# Mutating a nanobody against a bacterial HPt domain protein

The starting design is a nanobody (VHH) modelled with all three CDR loops against a helical face of an HPt domain-containing protein from Pseudomonadota.

Target sequence: MTHPVLDPRLGVECTYGDPVTWREALDLLYDLLPEYADNLSAALKAGDTVRMHSVAHGLSGASSYCGTVAVHASAKQLEALCLYENASALGEAVNTVLHNIGRLMHLRQSGLPAADGDPIY

Starting nanobody: EVQLLESGGGEVQPGGSLRLSCAASGFILSDGFSSWYRQAPGKQREWVSTIGGAGNTDYAESVKGRFTISRDNAKNTLYLQMSSLRAEDTAVYYCAKSYIYVASDDDSDVDYWGQGTLVTVKP

Predicted structure:
């Protein structure tokens, strides 16, 4: 089952029905995405599982109220996998998070949907 | 209409310098990763350098200390400053965009490629 890149109605629901607060939260996440991507890719290169966990934890928190379902779900999965230190599974999970960050960044160039818009996959 | 347009290639003597540019349109360079690759005649394409959206840089060992990757976000342009050039640096240099991290000769995750610019270091 694929997760949406962005579900605006879910994001608004998570911000207590306030589309302005939702958009502010989403804009803040977008400002942080380059740092999360840079830090996660550096951690992958170094094989630094502690750093992978730290980045995944932060990204999971930052994305939890924005309707950015794919990013959030893959960050949570990576966070959980870091507890078991399975190197093969960790590389794949990091790449999934990076792909979902990329999809979300790509969406910005197409124009973000309205607060009452349908989920974007 | 995604485009990556390289420029700045040319002929140079050993020990010389060149600056390559890559103007991007249709997307934001700082969303994800930007890279330079090169391909010498008869050889496989090889990774040269990557810069991330937050400015983290990485280099192939063969170019460390001689090449500097940078990006101008206002101009949406990627650069490669090359110095101390050697004959083995002769290649077509390609600008590359990826949304996931790439730092190896395995270029299967590159999303967009430029057309290339030729750098020739004379013997």
């Amino acid at each position: 089952m694929t997760h949406p890149v962005l579900d605006p109605r879910l994001g608004v629901e998570c911000t207590y029905g306030d589309p302005v607060t939702w958009r502010e939260a989403l804009d803040l996440l977008y400002d942080l995405l380059p740092e999360y991507a840079d830090n996660l890719s550096a951690a992958l290169k170094a094989g630094d599982t502690v750093r992978m966990h730290s980045v995944a934890h932060g990204l999971s928190g930052a994305s939890s109220y924005c309707g950015t379902v794919a990013v959030h779900a893959s960050a949570k999965q990576l966070e959980a996998l870091c507890l078991y230190e399975n190197a093969s599974a960790l590389g794949e999970a990091v790449n999934t998070v990076l792909h979902n960050i990329g999809r979300l960044m790509h969406l910005r160039q197409s124009g973000l949907p309205a607060a009452d818009g349908d989920p974007i996959y | 209409e995604v485009q990556l347009l390289e420029s700045g290639g040319g002929e140079v003597q050993p020990g010389g310098s060149l600056r390559l540019s890559c103007a991007a349109s249709g997307f934001i360079l700082s969303d994800g990763f930007s890279s330079w690759y090169r391909q010498a005649p008869g050889k496989q394409r090889e990774w040269v350098s990557t810069i991330g959206g937050a400015g983290n840089t990485d280099y192939a060992e063969s170019v460390k200390g001689r090449f500097t990757i940078s990006r101008d976000n206002a101009k949406n342009t990627l650069y490669l400053q090359m110095s101390s050039l050697r004959a083995e640096d002769t290649a077509v240099y390609y600008c590359a965009k990826s949304y996931i991290y790439v730092a190896s000769d395995d270029d299967s995750d590159v999303d967009y490629w430029g057309q290339g610019t030729l750098v020739t270091v004379k013997p």

Numbering is sequential along each chain, with no antibody scheme applied. Every structure and outcome here is a computational prediction, and nothing has been measured.

CDR2 gathers around target Asp38, making backbone hydrogen bonds to it from Gly53 through Asn56, while binder Asp58 forms a salt bridge with target Lys45. In CDR1, Gly26 and Phe27 meet target Gln109, Phe33 rests on target Ala37, and Asp31 lies against target Met105 and pairs with target Arg108. CDR3 places Tyr99 on target Gly102 and His106, Ile100 on target Leu98 and His99, and Tyr101 on target Ser41.

All mutations are in the binder. Each candidate is built on and compared with the running best, initially the starting design.

## Gly52→Arg

Gly52→Arg is expected to hurt badly. The original CDR2 glycine only grazes target Asp38, and with arginine the nanobody cannot be placed reliably. A positive charge near an aspartate looks attractive, but this turn may lack room for a side chain or need glycine's backbone freedom.

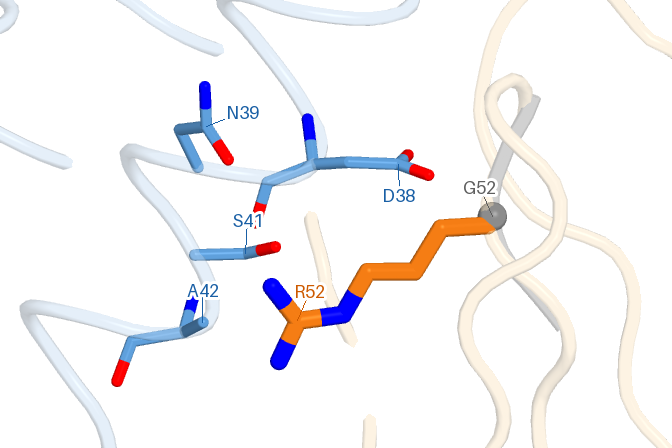
Gly52→Arg laid onto the earlier pose near target Asp38 and Ser41, with the old side chain gray, the new one orange and target residues blue. In every panel, a dashed line is a polar contact in that particular model; the discussion ignores those that don't recur across predictions.

## Tyr99→Asn/Ile100→Gln

Tyr99→Asn/Ile100→Gln gives a poorer predicted binder. The CDR3 ring on target Gly102 and His106 and the hydrocarbon on target Leu98 and His99 both become polar amides, and no dependable complex emerges. Lost nonpolar packing is a plausible cause, though the mutations cannot be separated.

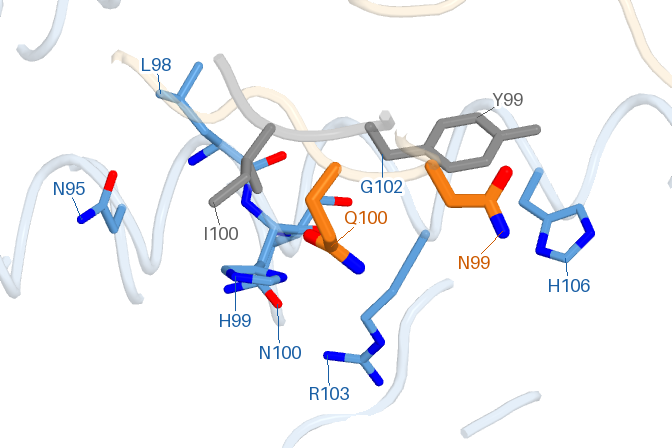
Tyr99→Asn/Ile100→Gln overlaid on the earlier pose, with target Leu98, His99, Gly102 and His106.

## Tyr112→Phe

With Tyr112→Phe, the modelled interface deteriorates. This CDR3 tyrosine merely brushes target His106, yet removing its hydroxyl leaves the binding mode uncertain. So light a contact does not explain the result.

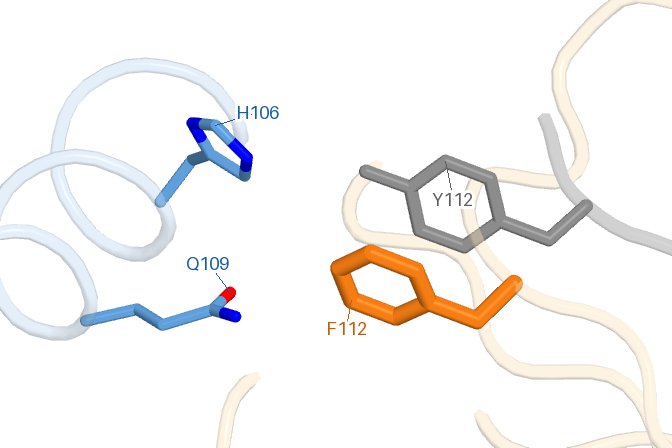
Tyr112→Phe beside target His106 and Gln109.

## Gly52→Tyr/Asn56→Arg

The Gly52→Tyr/Asn56→Arg candidate is a much poorer predicted binder. Both positions adjoin target Asp38, where binder Asn56 packs and makes a backbone hydrogen bond, and the mutant has no trustworthy placement. Position 52 is the likelier culprit, since changing it alone is already damaging.

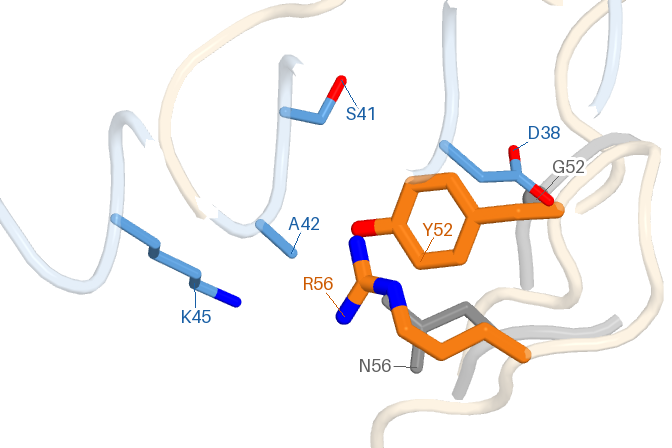
Gly52→Tyr/Asn56→Arg with target Asp38, Ser41, Ala42 and Lys45.

## Asp31→Thr/Ala54→Ser

Asp31→Thr/Ala54→Ser is expected to hurt a great deal. Threonine cannot reproduce the CDR1 salt bridge to target Arg108, and serine adds a hydroxyl where the CDR2 alanine lies against target Glu35 and Asp38. Either could matter, and the new complex is too uncertain to interpret.

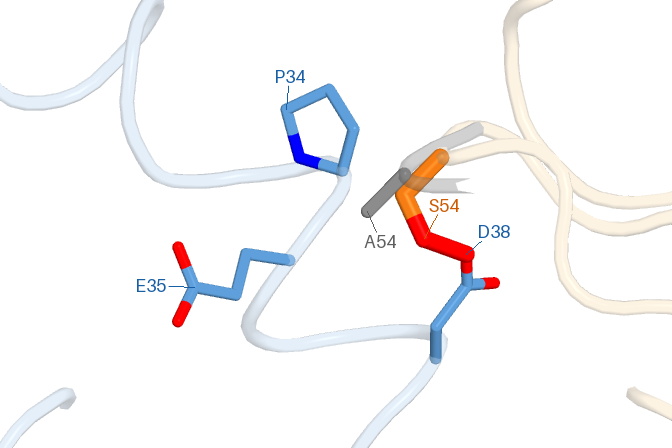
Ala54→Ser near target Pro34, Glu35 and Asp38.

## Phe33→Glu/Gly53→Asn

After Phe33→Glu/Gly53→Asn, the modelled interface deteriorates sharply, with no clear docking arrangement left. The ring on target Ala37 becomes a carboxylate, and the glycine bonded to target Asp38 gains a polar side chain. Negative charge probably suits a nonpolar spot beside an aspartate poorly, but neither mutation is tested alone.

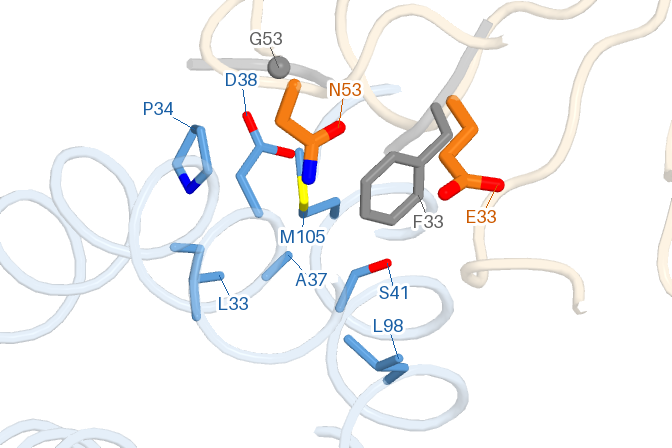
Phe33→Glu/Gly53→Asn among target Pro34, Ala37, Asp38 and Leu98.

## Asp31→Ser/Tyr99→Phe

Asp31→Ser/Tyr99→Phe makes a far poorer predicted binder, whose position on the target is unresolved. Phenylalanine keeps the ring that covers target Gly102 and His106 in the starting design, while serine gives up the charge facing target Arg108. That makes Asp31 a suspect, although the missing tyrosine hydroxyl could also contribute.

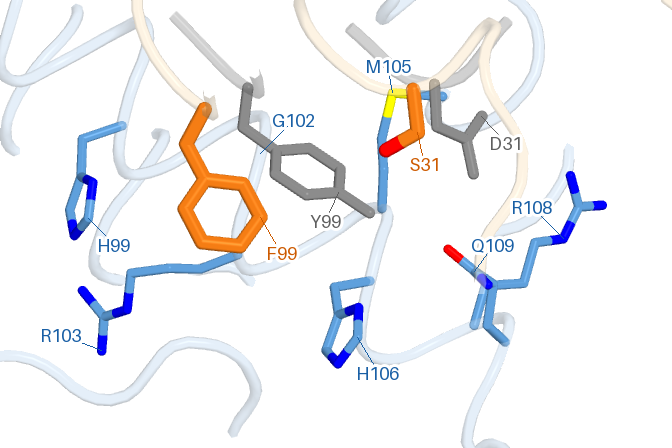
Asp31→Ser/Tyr99→Phe with target Gly102, Met105, His106 and Arg108.

## Gly32→Tyr/Gly52→His

Gly32→Tyr/Gly52→His is expected to hurt severely. The glycines make only glancing contact, Gly32 in CDR1 with target Met105 and Gly52 with target Asp38. With rings at both sites, the prediction settles on no convincing complex. Because position 52 is involved, this says little about position 32.

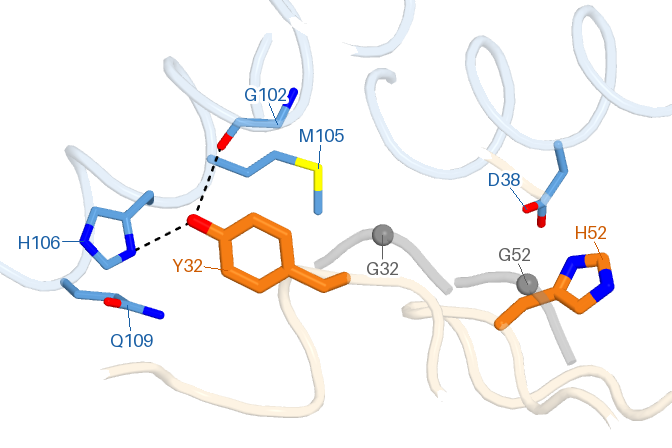
Gly32→Tyr/Gly52→His near target Asp38, Met105 and His106.

## Gly32→Val/Gly52→Tyr

Combining Gly32→Val/Gly52→Tyr yields a much poorer predicted binder. A branched side chain and a ring replace the glycines near target Met105 and Asp38, and the placement again becomes unreliable. A disturbed CDR2 turn would account for this, whatever valine does.

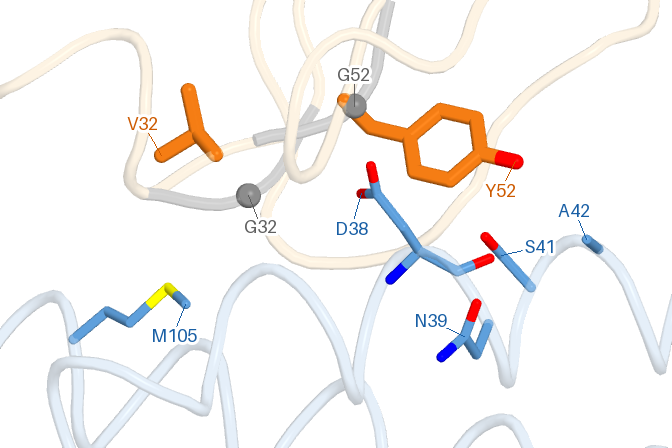
Gly32→Val/Gly52→Tyr superimposed on the earlier pose, beside target Asp38, Ser41 and Met105.

## Asp31→Thr

With Asp31→Thr alone, the modelled interface deteriorates greatly. Aspartate rests on target Met105 and pairs with target Arg108, whereas the threonine variant has no credible docked structure. The starting design may depend on that charge pair, or threonine's branching may disturb CDR1. This mutation could also suffice to explain the earlier result with Ala54→Ser.

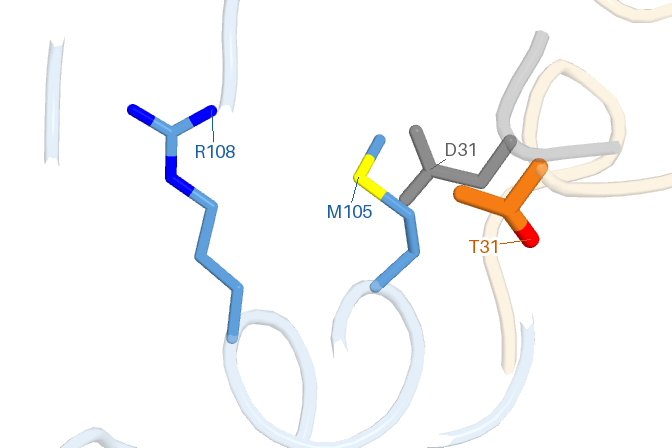
Asp31→Thr next to target Met105 and Arg108.

## Gly53→Leu

Gly53→Leu is expected to help greatly, and this candidate becomes the running best. Leucine keeps the backbone hydrogen bond to target Asp38 and adds packing against target Pro34 and Ala37. Those nonpolar residues suit an aliphatic side chain, which probably covers surface that glycine leaves open.

Contacts shift elsewhere too. Binder Ile28 reaches target Gln109, binder Ile100 reaches target Asn95, and binder Phe33 trades target Ala37 for Leu98. The gain comes even though binder Asp31 loses its salt bridge and binder Tyr99 leaves target His106.

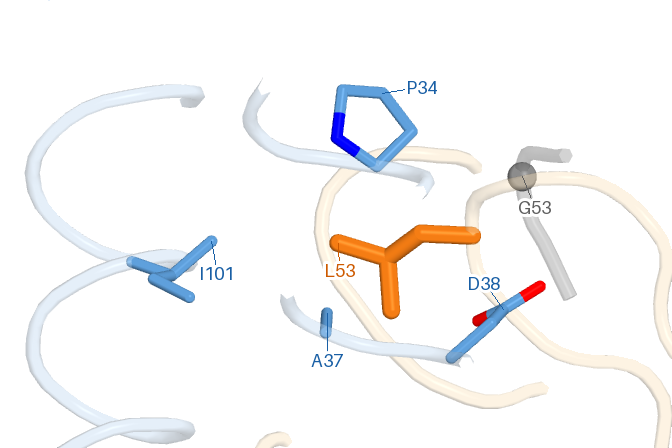
Gly53→Leu with target Pro34, Ala37, Asp38 and Ile101.

## Asp31→Gln/Ile100→Gly

Asp31→Gln/Ile100→Gly is a poorer predicted binder than the Leu53 design. Glutamine stays against target Met105 and adds a hydrogen bond to its backbone, and binder Asp109 gains one to target Asn95. Glycine, however, only skims the surface where isoleucine packs against target Asn95 and His99. The new bonds apparently do not repay the lost packing or added loop flexibility.

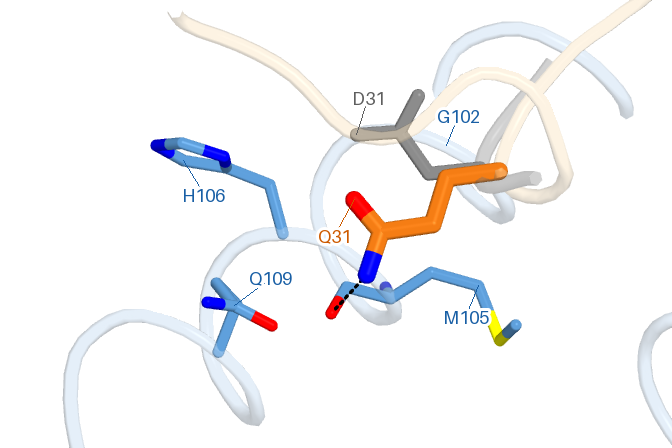
Asp31→Gln near target Met105, His106 and Gln109.

## Ala54→Ser/Ile100→Asn

Under Ala54→Ser/Ile100→Asn, the modelled interface deteriorates markedly. Serine adds a hydrogen bond to target Asp38 but loses alanine's contact with target Glu35. Asparagine keeps target Asn95 and lets go of target His99. Again an extra hydrogen bond seems not to offset lost packing, though the blame cannot be divided.

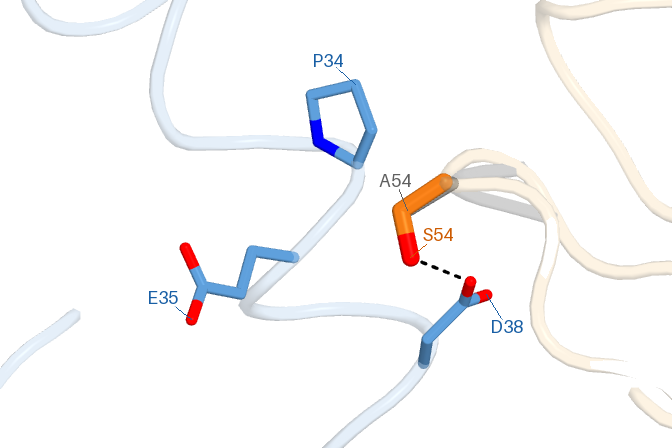
Ala54→Ser alongside target Pro34, Glu35 and Asp38.

## Ser30→Thr/Gly52→Ser

Ser30→Thr/Gly52→Ser is expected to hurt substantially. The original residues hardly reach target Met105 and Asp38, respectively, yet the mutant cannot be docked with any certainty. Even serine may be too much at position 52, although the CDR1 threonine could share responsibility.

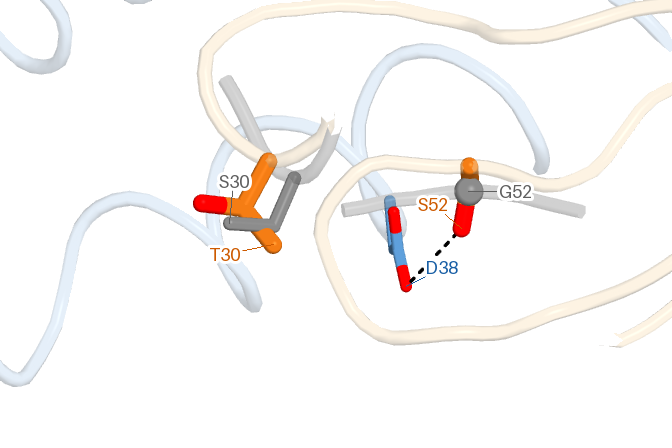
Ser30→Thr/Gly52→Ser shown with target Asp38.

## Asn56→Arg/Tyr99→Ala

Asn56→Arg/Tyr99→Ala produces a better predicted binder, and both mutations join Leu53 in the running best. Arginine preserves the packing and backbone hydrogen bond at target Asp38 and extends to target Ala42. Binder Tyr99 has only faint contact with target Leu98, His99 and Gly102 in the Leu53 design, so alanine, still grazing the first two, gives up little. These contacts alone cannot show which mutation matters.

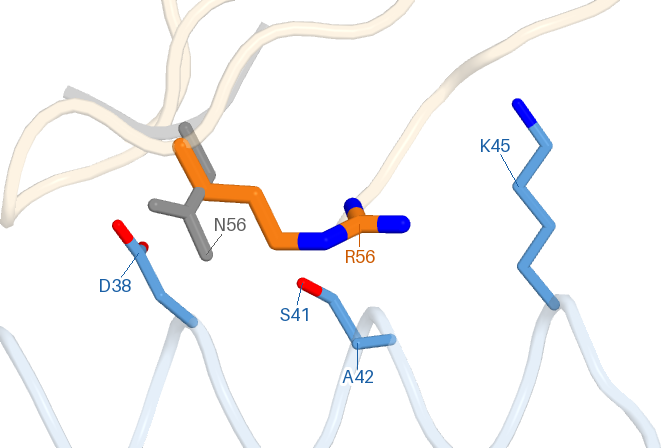
Asn56→Arg with target Asp38, Ser41, Ala42 and Lys45.

## Arg56→Asn

The reversion Arg56→Asn leaves predicted binding essentially unchanged, so the running best keeps arginine. Asparagine holds target Asp38 in the same way without reaching target Ala42. That extra contact therefore seems to add little, which points to Tyr99→Ala as the source of the preceding gain. Perhaps a loosely seated ring is a burden in that setting.

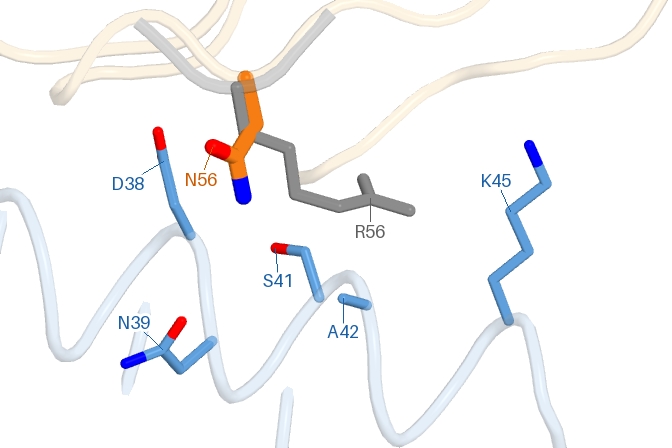
Arg56→Asn beside target Asp38, Asn39 and Ala42.

## Gly32→Phe/Ala99→Tyr

With Gly32→Phe/Ala99→Tyr, the modelled interface improves, and both mutations are carried forward. Binder Gly32 has no consistent target contact, whereas phenylalanine lies on target Gly102 and His106. The restored tyrosine now packs against target His99, Gly102 and Arg103.

A glycine in a helix leaves a shallow hollow that rings can cover. Phe32 may fill part of it and help seat Tyr99, which would explain why tyrosine seems to fit now. That is an inference, as neither mutation is isolated here.

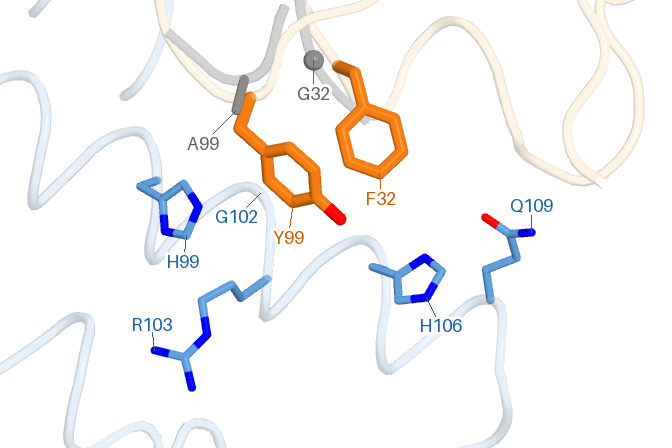
Gly32→Phe/Ala99→Tyr with target His99, Gly102, Arg103 and His106.

## Leu53→Ile/Tyr99→Trp

Leu53→Ile/Tyr99→Trp is a far poorer predicted binder and is not kept. Isoleucine retains target Pro34 and the bond to Asp38 but exchanges target Ala37 for Met105. Tryptophan touches the same residues as tyrosine, while binder Phe32 loses target Gly102 and binder Phe33 loses target Ser41. Branching nearer the backbone at 53, a larger ring at 99, or both may displace these phenylalanines.

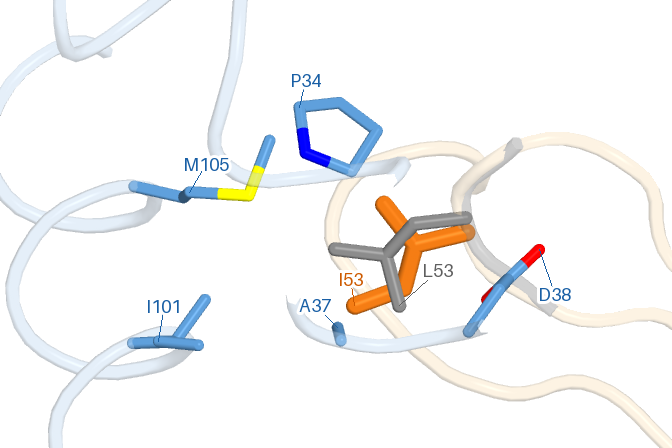
Leu53→Ile among target Pro34, Ala37, Asp38 and Met105.

## The final design

The overall best carries Gly32→Phe/Gly53→Leu/Asn56→Arg, with position 99 back at its original tyrosine. It is a far better predicted binder than the starting design. Its interface is modelled with confidence and again includes the salt bridge between binder Asp31 and target Arg108.

Final sequence: EVQLLESGGGEVQPGGSLRLSCAASGFILSDFFSSWYRQAPGKQREWVSTIGLAGRTDYAESVKGRFTISRDNAKNTLYLQMSSLRAEDTAVYYCAKSYIYVASDDDSDVDYWGQGTLVTVKP

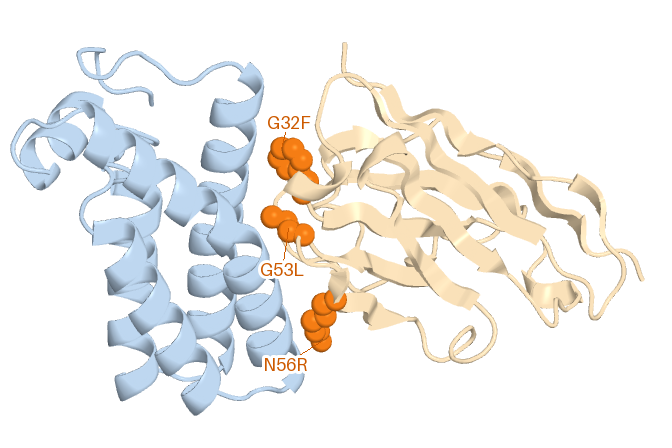
The whole final complex, with the target pale blue, the binder pale orange and side chains that differ from the start as orange spheres.

## What this target wants from a binder

The predictions favor a CDR2 turn whose backbone holds target Asp38, with nonpolar packing beside it. The clearest gain is leucine at binder position 53, covering target Pro34 and Ala37. Gly52 and Ala54 are best retained, while position 56 accepts asparagine or arginine about equally.

Along the target helix from Asn95 to Gln109, the favored arrangement has binder Phe32 and Tyr99 around target Gly102, and hydrophobic Ile100 against target Asn95, Leu98 and His99. Binder Phe33 and Tyr101 add aromatic packing near target Ser41. Acidic binder residues at 31 and 58 meet target Arg108 and Lys45, although Asp58, like Tyr101, is never varied.

The predictions argue against replacing binder Gly52, putting threonine at 31 or removing the Tyr112 hydroxyl. Paired mutations also caution, less directly, against a tiny or polar residue at 100, a negative charge at 33, and isoleucine at 53 together with tryptophan at 99. Overall, they favor covering the target's open nonpolar surface while preserving existing packing, even where giving up that packing comes with a new hydrogen bond.